Mutating a nanobody against a DUF721 domain-containing protein

The target was a DUF721 domain-containing protein from Bacteroidales.

Target sequence: MRRQNTESIGAVITQFLREQGLEKPFLEHKVVEAWPRLLGTTVAHYTGKMEVRNGVLYVQIRSAALRSELFLCRFKLVEKLNAEVGAEVLTDIRLL

Starting nanobody (both chains numbered sequentially): QVQLVESGGGLVQAGGSLRLSCAASGFTNDFLDLYWYRQAPGKEREWVAAINLFVTLTEYADSVKGRFTISRDNAKNTVYLQMNSLKPEDTAVYYCYVYEGREYWGQGTQVTVSA

In silico complex, binder last:
Amino acid sequence: MRRQNTESIGAVITQFLREQGLEKPFLEHKVVEAWPRLLGTTVAHYTGKMEVRNGVLYVQIRSAALRSELFLCRFKLVEKLNAEVGAEVLTDIRLL
Amino acid sequence: QVQLVESGGGLVQAGGSLRLSCAASGFTNDFLDLYWYRQAPGKEREWVAAINLFVTLTEYADSVKGRFTISRDNAKNTVYLQMNSLKPEDTAVYYCYVYEGREYWGQGTQVTVSA
């Protein structure tokens, strides 16, 4: 019977990401992926480029009215995005 | 668990109006869209309109822009589709739809527009 250690494979992948300095970019990418899932397609249609820098999500919103609405709830968005990713990636969102 | 119940369908003459309701409850996400779809006999389901449940955004298919209005009443957990200037081509079963981890469809309400 073949021995197989799937926990060891998972641990190796996680450790590899940390050793390569890739865990942070990976989590930041997961945040960007979570945006359309949490906010829905109506908001996604007005969403342009997104980038995470120093714990801040910079996101282009092509509607001034929507930008104002999202600004009022930006810390709730931070909480929801971090919860979706399962890590404290963001501290703030900047709407451009 | 998400529950969706459509009502308000019926028979109406071309040029007439009808208001559909979707009683929608059980959501855990404040930022979801709710969608109206329709399916005419022998055709695929097609998207009609969407409303965001948190922010003031709505979107419409080109075929219904200017004639249909989607709105919601948060106190009643109900989304409405006001359909004006109805055409025979609007004849279909209308469904409300939400995605929250999986697809949720209502059972549909029939709209029939006679010439």
């Amino acid at each position: 019977m073949r021995r197989q250690n799937t926990e060891s494979i998972g641990a190796v992948i996680t450790q590899f990401l940390r050793e390569q300095g890739l865990e942070k970019p990976f989590l930041e990418h997961k945040v960007v992926e979570a945006w359309p899932r949490l906010l829905g397609t109506t908001v996604a249609h007005y969403t342009g480029k997104m980038e995470v820098r120093n714990g801040v999500l910079y996101v282009q919103i092509r509607s001034a009215a929507l930008r104002s609405e999202l600004f009022l709830c930006r810390f709730k968005l931070v909480e929801k995005l971090n919860a979706e990713v399962g890590a404290e990636v963001l501290t703030d969102i900047r709407l451009l | 668990q998400v529950q969706l119940v459509e009502s308000g369908g019926g028979l109406v003459q071309a040029g007439g109006s009808l208001r559909l309701s979707c009683a929608a409850s059980g959501f855990t996400n404040d930022f979801l869209d709710l969608y109206w779809y329709r399916q005419a006999p022998g055709k695929e389901r097609e998207w009609v309109a969407a409303i965001n449940l948190f922010v003031t955004l709505t979107e419409y298919a080109d075929s219904v822009k200017g004639r249909f209005t989607i709105s919601r009443d948060n106190a009643k957990n109900t989304v409405y589709l006001q359909m004006n200037s109805l055409k025979p081509e609007d004849t279909a079963v209308y469904y409300c739809y939400v995605y929250e981890g999986r697809e949720y469809w209502g059972q549909g309400t029939q709209v029939t527009v006679s010439a």

Every structure and binding effect here came from computation, not experiment.

Round 1 tried D to L at position 33 and V to Y at position 55, and binding was predicted to be far worse. The binder's D33, in CDR1, had hydrogen-bonded to the backbones and side chains of target T41 and T42, which leucine's side chain cannot do. V55, in CDR2, had rested against target L66 and E69. The variant could not be placed reliably, so the starting design remained the template.

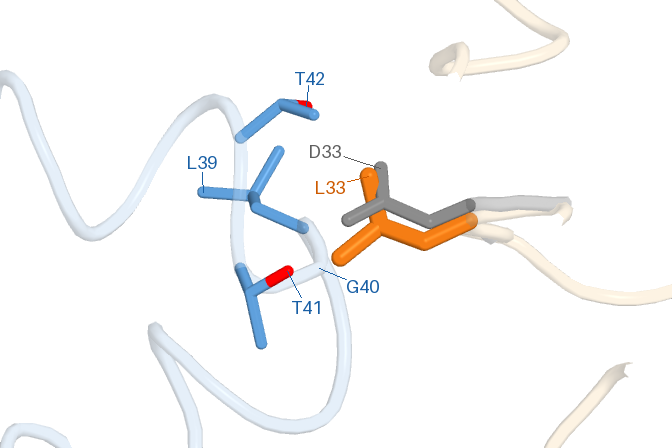
D to L at position 33, overlaid on the earlier pose near target T41 and T42, with the old side chain gray, the new one orange and target residues blue. Throughout, dashed lines are the polar contacts of just the one model drawn; the text counts only contacts that most of the models share.

Round 2, T to K at position 56, gave a weaker predicted binder. The CDR2 threonine had hydrogen-bonded to target E69 through both backbone and side chain. Lysine offered a complementary charge but made no lasting contact, suggesting that fit mattered more than charge here.

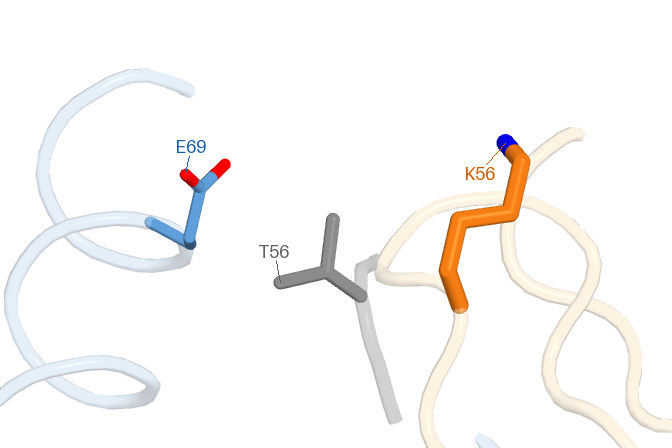
T to K at position 56, beside target E69.

In round 3, D to Y at position 33 was predicted to weaken binding greatly, and no dependable pose emerged. This mutation came alone, so it showed how sensitive the position was. A bulky ring probably could not reproduce aspartate's close hydrogen bonding to target T41 and T42.

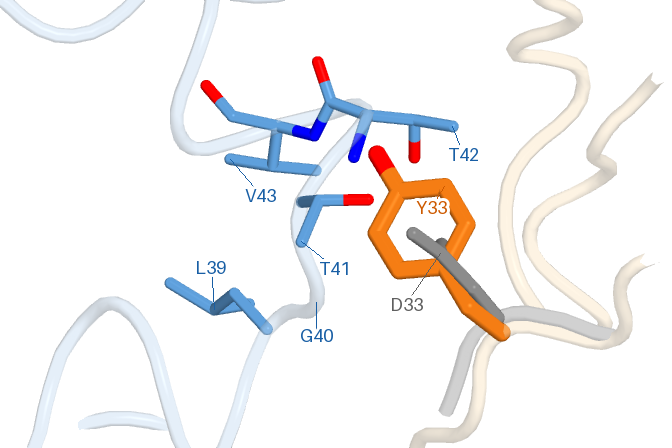
D to Y at position 33, overlaid on the earlier pose near target L39 through V43.

Round 4 paired D to L at position 30 with V to I at position 55, which hindered modelled binding badly. Leucine could not keep D30's salt bridge to target K76, and isoleucine added bulk where valine met target L66 and E69. With the pose uncertain, neither could be singled out.

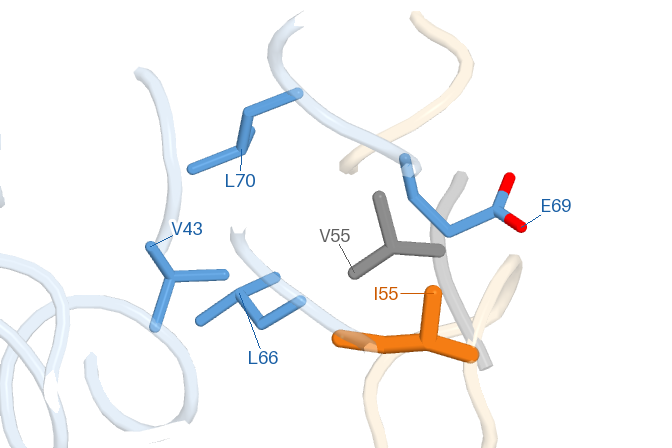
V to I at position 55, with target V43, L66, E69 and L70.

In round 5, the binder with F to M at position 54 was predicted to outbind the template, and replaced it. Phenylalanine had packed against target C73, whereas methionine only grazed target E69 and K76. A flexible chain may have been easier to accommodate than a rigid ring, but the contacts did not explain the gain.

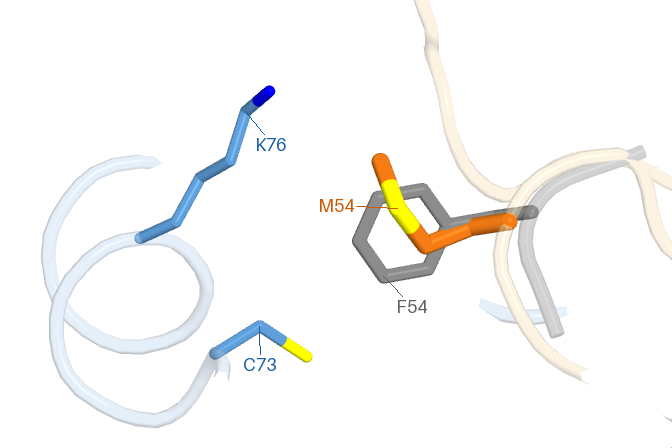
F to M at position 54, near target C73 and K76.

Round 6 brought F to I at position 31 and N to H at position 52, which likely diminished binding sharply. The binder's F31 had lain against target L39, C73, K76, L77 and K80, while N52 had hydrogen-bonded to the backbone of target L39. No trustworthy complex was found, leaving the cause open.

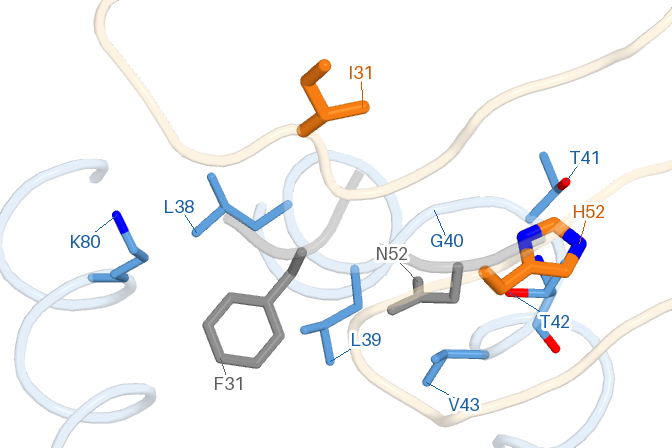
F to I at position 31 and N to H at position 52, overlaid on the earlier pose near target L38 through V43 and K80.

Round 7 combined L to G at position 32 with N to H at position 52, and the binder was expected to bind better. Histidine kept the hydrogen bond to the target L39 backbone and added packing against target V43. Leucine had only brushed target L38, and glycine lightly touched L38 through G40. Elsewhere, the binder's E59 gained a hydrogen bond to target T41, its Y35 shifted to that residue's backbone, and its N29 let go of target L38. Glycine may have given CDR1 room to settle, though the mutations were not separated. Both entered the template.

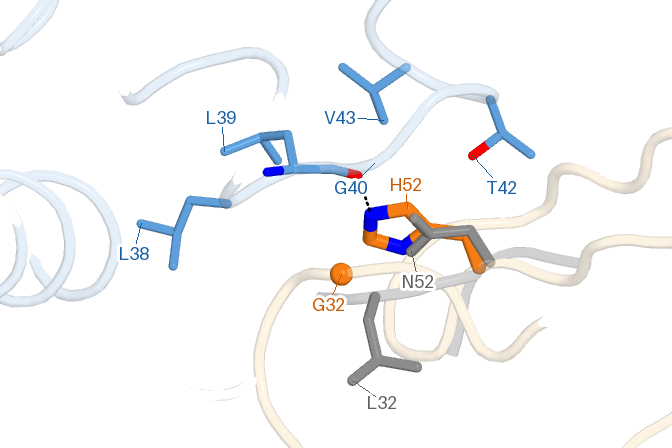
L to G at position 32 and N to H at position 52, with target L38, L39, G40, T42 and V43.

Round 8, Y to P at position 35 plus T to E at position 56, produced a weaker computed binder. Proline lost tyrosine's packing and hydrogen bond with target T41. Glutamate kept only the backbone hydrogen bond to target E69 and put a like charge beside it. Either could have hurt, and new hydrogen bonds elsewhere did not compensate.

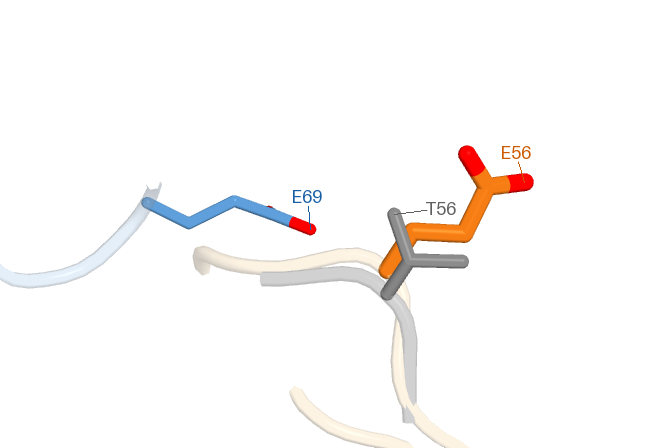
T to E at position 56, beside target E69.

In round 9, D to E at position 33 with Y to V at position 99 was predicted to weaken binding severely. Glutamate preserved most of aspartate's contacts, missing only the bond to the side chain of target T41. In CDR3, valine lost all of tyrosine's contacts: hydrogen bonds to target R37 and E84, and packing on R37. That looked like the larger loss, although neither mutation was tested alone.

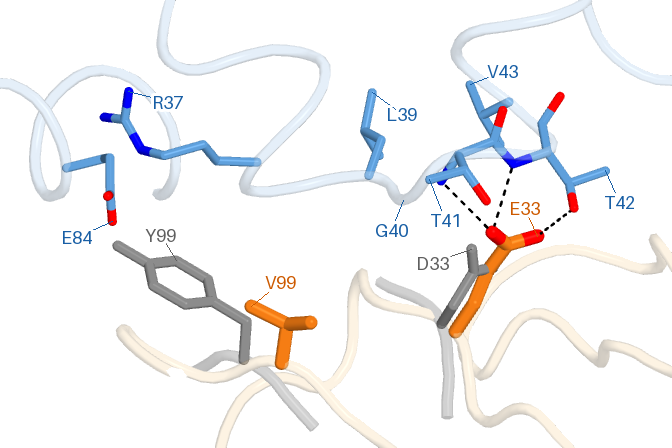
D to E at position 33 and Y to V at position 99, with target R37, L39 through V43, and E84.

Round 10 tried D to L at position 33 with V to R at position 55, which hindered predicted binding heavily and left the pose unresolved. Arginine might in principle have paired with target E69, but leucine again removed the carboxylate that had held target T41 and T42.

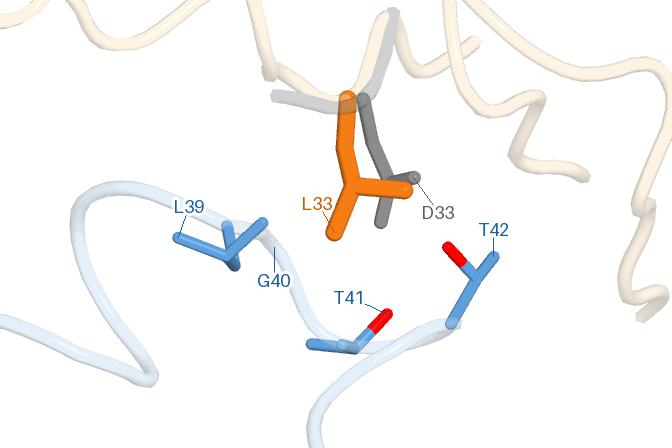
D to L at position 33, overlaid on the earlier pose near target L39 through T42.

In round 11, the binder with G to N at position 32 and T to Y at position 56 fell far below the template in predicted binding. No convincing pose was found. Asparagine put a side chain back near target L38 through G40, and tyrosine replaced the small hydroxyl partner of target E69, so either site may have been disturbed.

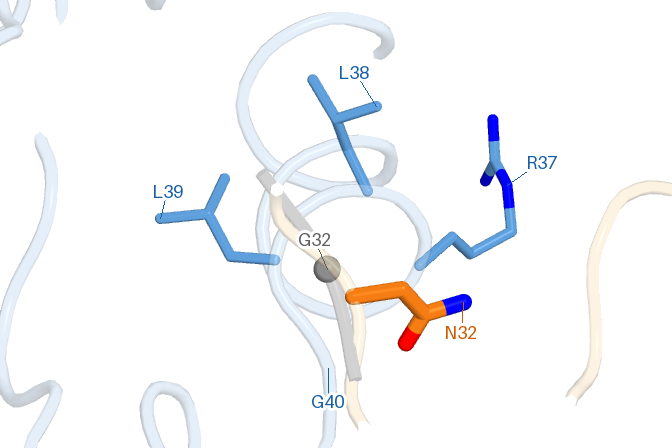
G to N at position 32, with target R37 through G40.

Round 12, V to H at position 55, likely diminished binding. Histidine kept valine's packing on target L66 and E69, reached L70 and hydrogen-bonded to E69. However, the binder's neighbouring T56 lost its backbone hydrogen bond to E69. The larger side chain seemed to have bought its extra contacts by unsettling the loop.

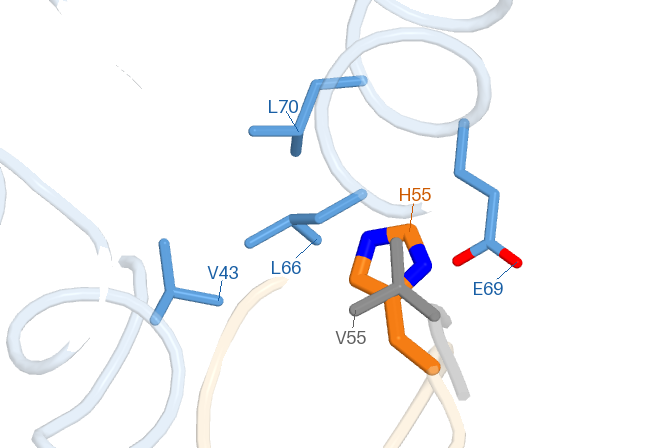
V to H at position 55, with target V43, L66, E69 and L70.

Given D to S at position 30 in round 13, the binder was expected to bind about as well as before. The aspartate no longer had a stable target contact in this template, and serine made none either. The binder's G32 gained a backbone hydrogen bond to target L38 and its E100 a salt bridge to target K80, without clear benefit. The template was kept.

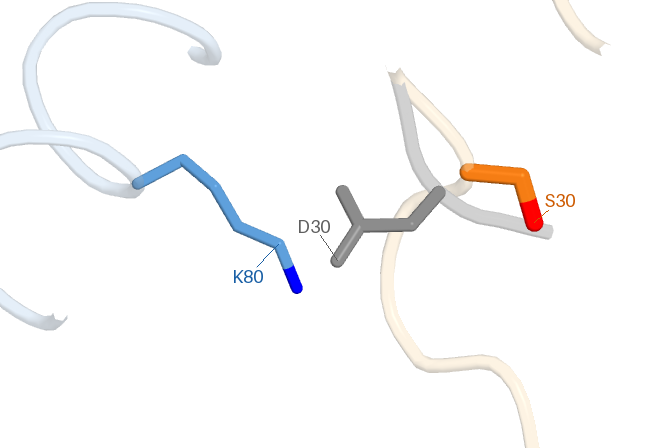
D to S at position 30, shown with target K80.

Round 14, F to M at position 31 with H to V at position 52, gave a far weaker predicted binder with no reliable placement. Methionine replaced the ring packed against target C73, K76 and L77, and valine's side chain could not supply histidine's hydrogen bond to the target L39 backbone. Their separate effects were unknown.

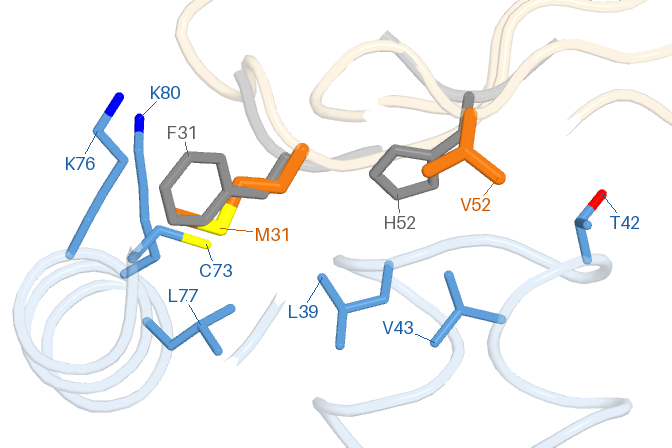
F to M at position 31 and H to V at position 52, near target L39, V43, C73, K76 and L77.

In round 15, F to Q at position 31 was predicted to weaken binding drastically, and the pose again became uncertain. A polar amide probably suited the greasy surface of target C73, L77 and the stalk of K76 poorly.

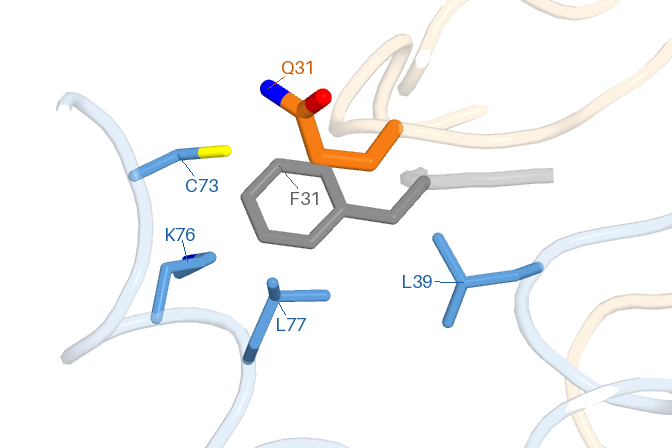
F to Q at position 31, overlaid on the earlier pose near target L39, C73, K76 and L77.

Round 16 joined D to S at position 30 with F to I at position 31, which helped modelled binding, and both were kept. Isoleucine retained target K76 and L77, gave up C73, and picked up L38 and K80. Serine still had no firm contact. Target K80 also engaged the binder's N29 backbone and E100, while the binder's D33 lost its bond to the target T41 side chain. Since the serine alone had been neutral, isoleucine probably drove the gain. Both I31 and H52 had appeared in the unsuccessful round 6, when position 32 was still leucine and position 30 aspartate, so their value apparently depended on their neighbours.

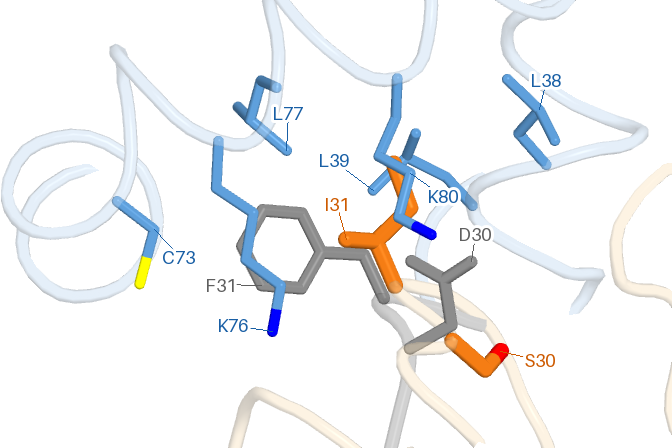
D to S at position 30 and F to I at position 31, with target L38, L39, C73, K76, L77 and K80.

That design was the best overall, carrying S30, I31, G32, H52 and M54. It had a confident modelled interface and was predicted to bind far better than the start.

Final sequence: QVQLVESGGGLVQAGGSLRLSCAASGFTNSIGDLYWYRQAPGKEREWVAAIHLMVTLTEYADSVKGRFTISRDNAKNTVYLQMNSLKPEDTAVYYCYVYEGREYWGQGTQVTVSA

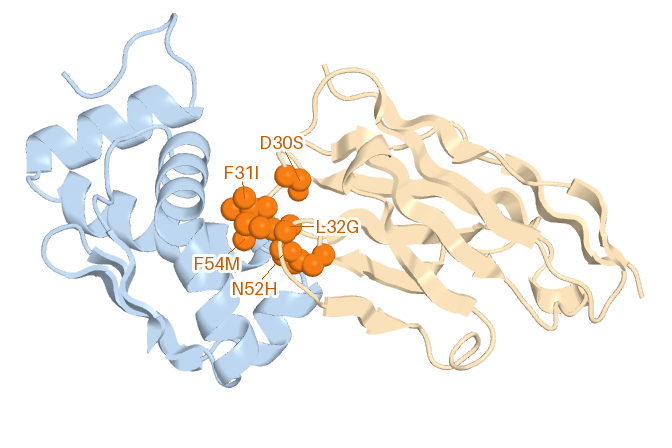
The whole final complex, with the target pale blue, the binder pale orange and side chains differing from the start as orange spheres.

Taken together, the predictions favored aspartate at binder position 33 against target T41 and T42, supported by Y35 and E59. They favored a hydrophobic residue at 31 against target L38, K76, L77 and K80, best as isoleucine with S30 and G32 beside it. In CDR2 they favored a hydrogen-bond donor at 52 for the target L39 backbone, methionine at 54 (finally packed on target C73 and L77), and compact V55 and T56 at target L66 and E69. The binder's L57, never mutated, covered target T42, V43, Y46 and L66, while its Y99 spanned target R37 and E84. The changes to avoid were replacing D33, putting a polar residue at 31, enlarging 55 or 56, and, less certainly, removing the tyrosines at 35 and 99.